User: What is the target?

Expert: It is a DUF2017 domain-containing protein, or possibly one domain of it. The site considered here is mostly helical, with some loops, and mixes hydrophobic and charged side chains. All structures and outcomes in this discussion are computed, and none rests on a binding measurement.

User: The target sequence is: MATAFKRKGSRIVARLDDNERAIVRELLDQTRQLLEPSGGSSGDPVEDLLAGLGSAPDPEEVAGRDPALARLLPDGHRGDPEVAAEFRALTEHGLRQRKTANLSTAIEALDQPAHRDRLELDVGQAQALLIGLADVRLALGERLELRSDEDSERLQQELAQAAVDGSQDPRVVIGLYYDFLTWMQESLAGAML

The starting design, a 63-residue minibinder, is: MRRFRRFSRAEAVPVLFEIIRKFMSGDKPPLSDEELKIYSSVAKSFLERYPRRVFRRIRRRRR

Computed backbone of the complex, before any changes:
């Protein structure tokens, strides 16, 4: 059974069983894959480097972009479209790189050997997981169509109804994981204060 | 801890990863009958195992 995060000295500690770890890890990994460059992961370092050159994203690619990726890589400048495109050209590659590195750190923290389901984090790992969970929730929020407070309330009602009468809607299961990650993030943030 | 009563861990986890991958892809392809069975089992197991976590958070917000 998962427990809330608690500060224990210089460490932040919780318990996550094997299934909980695997699901959280998979969600972090899928979110990291959304952030991979257009060429994807080639496995060839020279090809990956060349894919990063000329880092300005194609405006047509941005306009047709996966909405979940757009949530992760928001437009940093909302005024003049030409200024917004130039701002993206200067900043988006770095943002992708930082989010990918951060998600990798969070995944590695979950991959640590667990004794009796204990997850023990130093401050850097806790920060990486906290930010990574926020990124996962942005992507899942888009997939769940959570665009307003009303949408979030509707999801909570759907989850409550499914607890009473069951559901075969895949959205319910993903919504349960979204709610679990929200709790986890709140717990982790609280422990870090 | 390993609470998939209808499925072993070795059976259930790869199918859950595939379901997550399909949902995260944005294509939202239809789930097979087998995937739906695993979804139903996971949802039921999650609600049975963690009802206090979900409802405790909700109850705190209402108070």

How does it sit on the target?

Expert: The predictions cannot place it reliably. It is the initial baseline, meaning the best design so far, on which each candidate is built and against which it is compared.

User: What does L36K do, in the binder's second helix?

Expert: Predicted affinity is higher, and this candidate becomes the baseline. The binder now has a defined position, with Lys36 grazing the target's Gln168. Lysine may suit that polar spot better than leucine, but so light a contact hardly explains the gain.

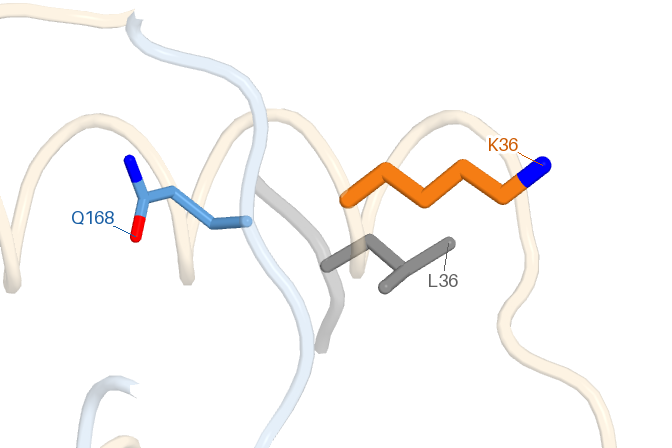
L36K is shown beside the target's Gln168, with the old side chain gray, the new one orange and target residues blue. Throughout, dashed lines are the polar contacts of just the one model drawn; only those that persist from model to model count as bonds in the text.

User: And G26A, in the loop after the first helix?

Expert: It ranks about the same, so Gly26 stays. Glycine brushes the target's Arg143, and alanine brushes both Arg143 and Asp66. The binder's Lys28 also gains packing and a hydrogen bond with Arg143, without a net predicted benefit.

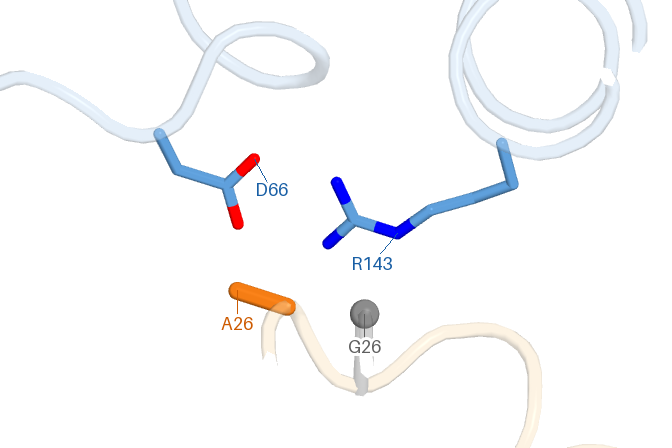
G26A is shown with the target's Asp66 and Arg143.

User: What about I58Y, in the third helix?

Expert: Predicted affinity is essentially unchanged, and the mutation is not kept. Ile58 rests against the target's Gln156, whereas tyrosine finds no stable partner. That suggests the isoleucine contact contributes little.

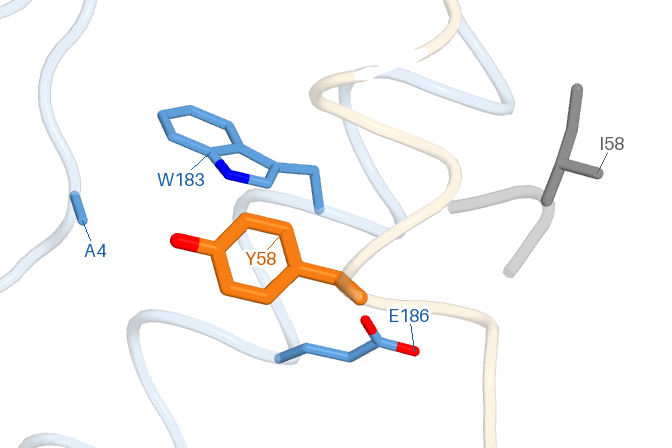
I58Y is shown with the target's Ala4, Trp183 and Glu186, the old binder overlaid on the new pose.

User: Does A12G, in the first helix, matter?

Expert: The candidate performs comparably in silico, and Ala12 stays. Neither residue holds a contact with the target. Glycine generally destabilizes helices, but no such cost shows here.

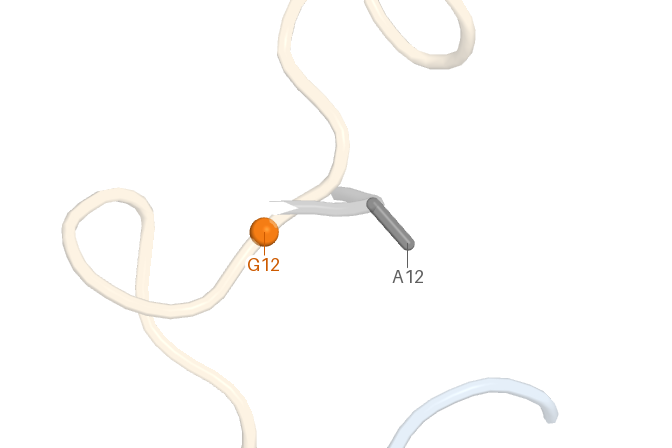
A12G is shown with the old binder overlaid on the new pose and no target residue near enough to draw.

User: How do S25M, L47E and I58V fare together, one in each helix?

Expert: They are predicted to impair binding and are dropped. In the baseline, Ser25 skims the target's Arg143, Leu47 packs against Ala163 and Leu176, and Ile58 meets Gln156. The candidate has no reliable placement. Putting charged glutamate against a hydrophobic patch is a plausible cause, though the mutations are not tested separately.

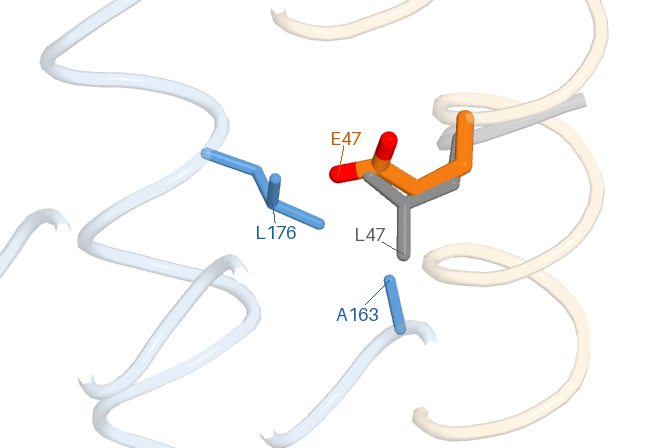
L47E is shown with the target's Ala163 and Leu176.

User: What happens with R60L, in the third helix?

Expert: No real change in affinity is expected, so the baseline stands. Neither arginine nor leucine engages the target steadily, which probably explains why losing the charge matters so little.

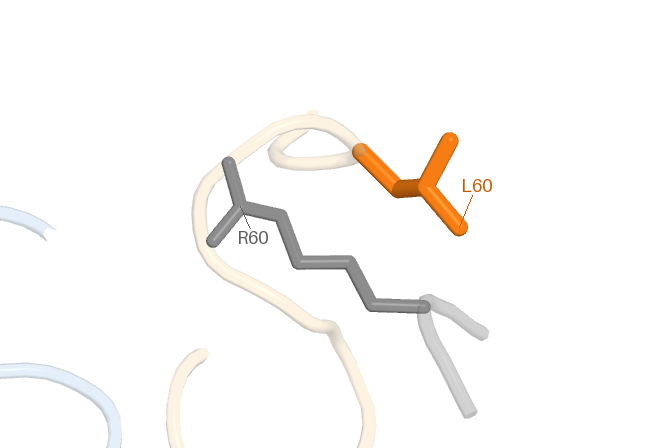
R60L is shown with the old binder overlaid on the new pose and no target residue within drawing range.

User: What about I20D, L47F and R63F?

Expert: This candidate underperforms in silico and is set aside. Baseline Ile20, in the first helix, lies against the target's Ile23 and Leu27, Leu47 meets Ala163 and Leu176, and terminal Arg63 just reaches Glu153. After the mutations, the binder's position is uncertain. Aspartate would bring charge onto hydrophobic partners and phenylalanine might crowd position 47, but neither can be singled out.

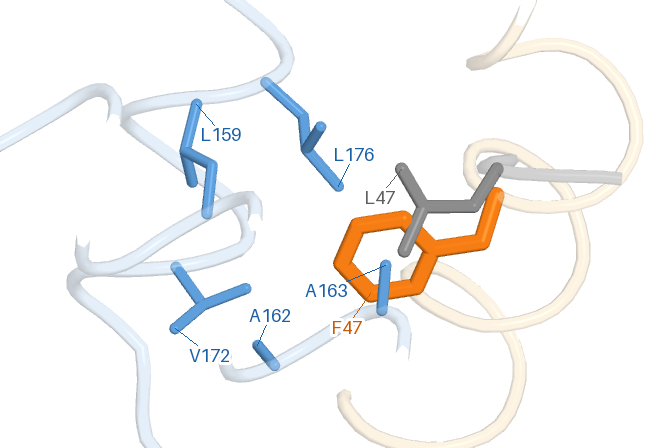
L47F is shown with the target's Leu159, Ala162, Ala163, Val172 and Leu176.

User: And R63Q alone?

Expert: It ranks level with the baseline and is not adopted. Glutamine loses arginine's faint contact with the target's Glu153, while the binder's Leu47 picks up Ala162. The chain's tip seems to matter little.

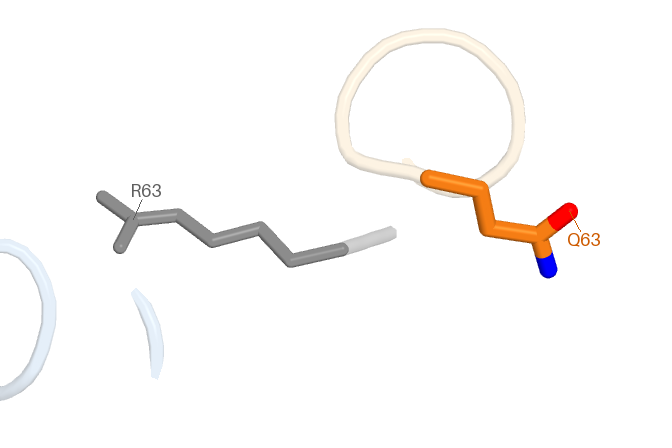
R63Q is shown with the old binder overlaid on the new pose and no target residue close enough to include.

User: What do R9I in the first helix and V54A and R57N in the third do?

Expert: Predicted affinity holds about steady, and none is retained. Arg9 packs and forms a salt bridge with the target's Asp18, while isoleucine only grazes Asn19. Asn57 loses arginine's salt bridge to Glu186, and position 54 has no lasting contact either way. These charge pairs appear dispensable, perhaps because water competes well for exposed charges.

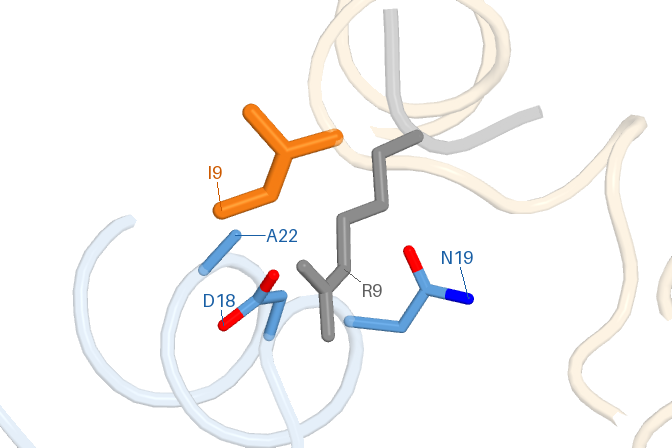
R9I is shown with the target's Asp18, Asn19 and Ala22, the old binder overlaid on the new pose.

User: How about R56L, R61L and R63Y, toward the binder's C-terminus?

Expert: The ranking is much the same, so the baseline is unchanged. Arg56 and Arg61 have no steady partners, whereas Leu56 brushes the target's Asp179, and Leu61 packs against Ala134, Arg137 and Leu138 and makes a backbone hydrogen bond to Arg71. Tyr63 trades arginine's light touch on Glu153 for packing with Arg71, and the binder's Ile58 gains Ser152, Leu155 and Leu159. Extra contacts in a model need not raise predicted affinity.

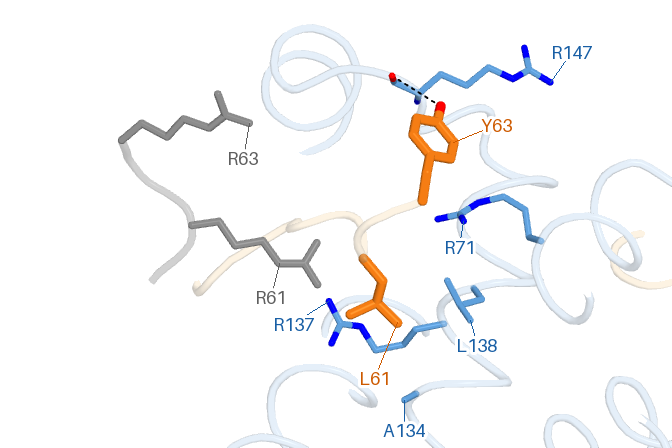
R61L and R63Y are shown with the target's Arg71, Ala134, Arg137, Leu138 and Arg147, the old binder overlaid on the new pose.

User: What comes of A12Q, M24W and L47W?

Expert: Together they are expected to reduce affinity, and they are discarded. Ala12 has no stable contact, but Met24, in the first helix, packs against the target's Gln30 and Leu140 and makes a backbone hydrogen bond to Arg143, while Leu47 rests on Ala163 and Leu176. The candidate cannot be positioned with confidence. Rigid tryptophan may be too bulky at either interface position.

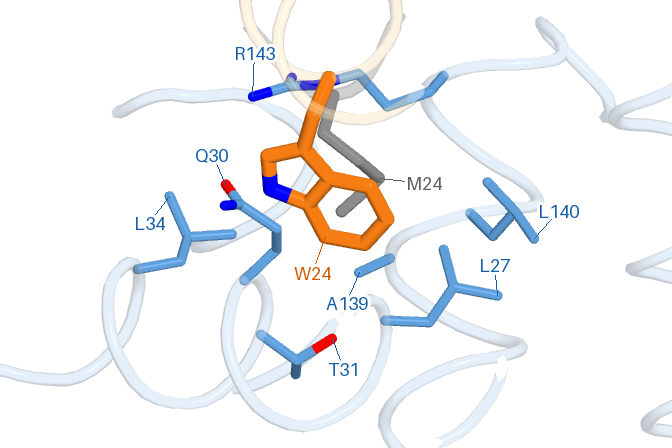
M24W is shown with the target's Leu27, Gln30, Thr31, Leu34, Ala139, Leu140 and Arg143.

User: And F23W, A43I and I58Y, one per helix?

Expert: This set is predicted to improve binding, and all of it enters the baseline. Phe23 packs against the target's Arg143, Leu144, Arg171 and Ile174. Tryptophan exchanges Leu144 for Pro170 and adds a backbone hydrogen bond to Arg143. Ala43 only skims Val172, Val173 and Leu176, whereas isoleucine packs against them and Ser167. Tyr58 meets Glu186 in place of Gln156, and the binder's Met24 gains Thr31.

Since I58Y alone was neutral, fuller packing at 23 or 43 is the likelier cause, but their shares are unknown.

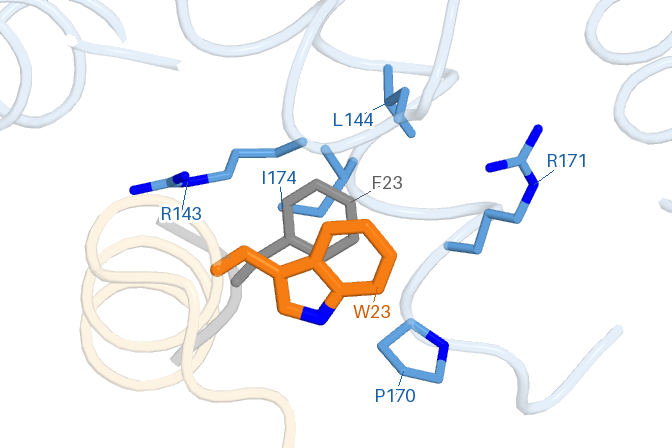
F23W is shown with the target's Arg143, Leu144, Pro170, Arg171 and Ile174.

User: What does Y50F do, in the loop after the second helix?

Expert: Predicted affinity is lower, so Tyr50 stays. Tyrosine packs against the target's Met1, Glu20 and Phe180 and hydrogen-bonds to Glu20. Phenylalanine keeps only Phe180, and the binder's Tyr39 also loses Gln168. The hydroxyl is the sole chemical difference, so it probably anchors the ring at this partly polar spot.

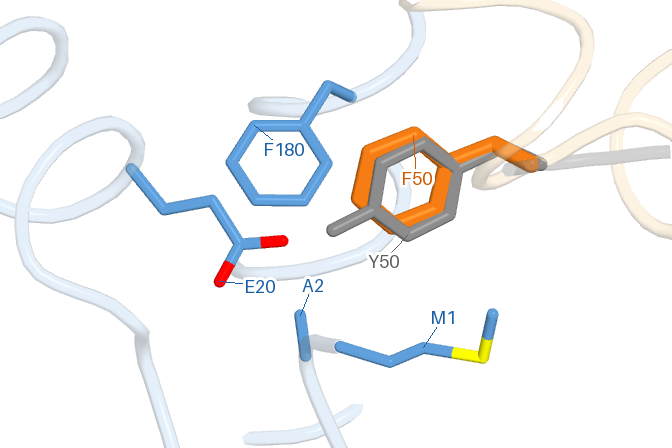
Y50F is shown with the target's Met1, Ala2, Glu20 and Phe180.

User: What about Y39T, in the second helix?

Expert: It outperforms the baseline in silico by a wide margin and replaces it. Tyrosine lies against the target's Gln168 and Pro170, while threonine touches only Gln168. Elsewhere, the binder's Met24 gains packing with Leu27, and Ser25 gains a backbone hydrogen bond to Arg143. Removing the large ring may let the first helix settle more closely.

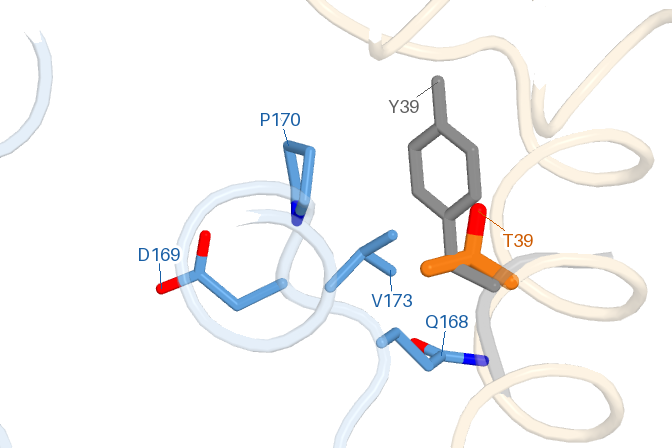
Y39T is shown with the target's Gln168, Asp169, Pro170 and Val173.

User: And T39S at the same position?

Expert: It ranks lower, and Thr39 remains. Serine keeps the packing with the target's Gln168 and adds a hydrogen bond to its backbone, while the binder's Lys28 and Ser40 gain packing with Arg143 and Gln168, respectively. However, the binder's Ile19 loses Pro170 and Val173, and Ser40 loses its hydrogen bond to the Ser167 backbone. Tyrosine may be too large here and serine too small, with threonine's methyl group supporting the surrounding fit.

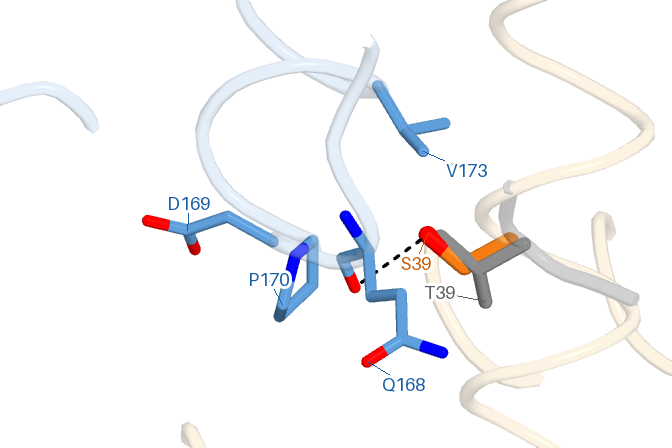
T39S is shown with the target's Gln168, Asp169, Pro170 and Val173.

User: What does R59N do, in the third helix?

Expert: Its predicted effect is negligible, so it is not carried forward. Arginine has no persistent contact, and asparagine merely brushes the target's Thr182.

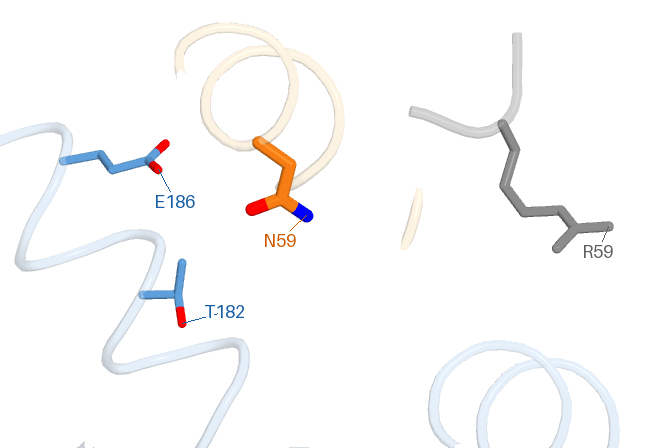
R59N is shown with the target's Thr182 and Glu186, the old binder overlaid on the new pose.

User: Which design is best overall?

Expert: The one carrying L36K, F23W, A43I, I58Y and Y39T. It ranks far higher than the start, and its interface is predicted with confidence.

Its sequence is: MRRFRRFSRAEAVPVLFEIIRKWMSGDKPPLSDEEKKITSSVIKSFLERYPRRVFRRYRRRRR

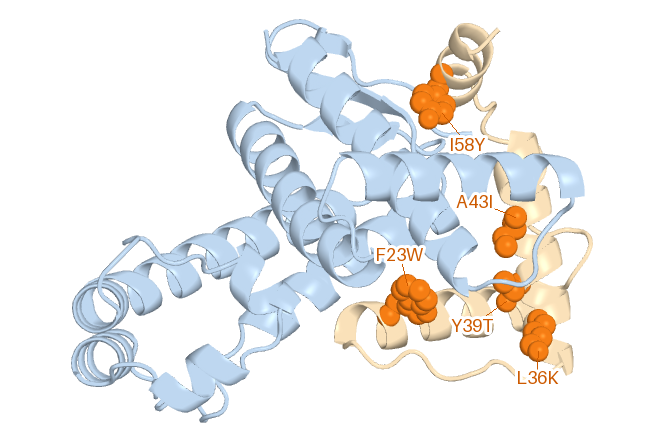
The whole final complex is shown with the target pale blue, the binder pale orange and side chains that differ from the start as orange spheres.

User: What does this target want from a binder?

Expert: The predictions favor hydrophobic packing from the first two helices, bordered by polar contacts. In the first, the binder's Leu16, Phe17, Ile19 and Ile20 cover a surface including the target's Ile23, Leu27, Val173 and Tyr177. Broad Trp23 lies against Pro170, Arg171 and Ile174, flexible Met24 reaches Leu27 and Leu140, and positions 23 to 25 make backbone hydrogen bonds to Arg143. In the second, Ile43, Phe46 and Leu47 gather around the target's Leu176, with aliphatic side chains apparently suiting 43 and 47.

Single mutations support lysine over leucine at 36 and compact threonine at 39, both beside the target's Gln168, and tyrosine at 50, hydrogen-bonded to Glu20. The binder's Arg21 and Arg49 add modelled salt bridges to Glu26 and to Asp17 and Glu20, though neither is tested.

The predictions disfavor tyrosine or serine at 39 and removing the hydroxyl at 50. Acidic residues at 20 or 47 and large rings at 24 or 47 also look risky, although that evidence comes only from combined mutations. Changes confined to the C-terminal stretch bring little predicted gain, even when they add contacts.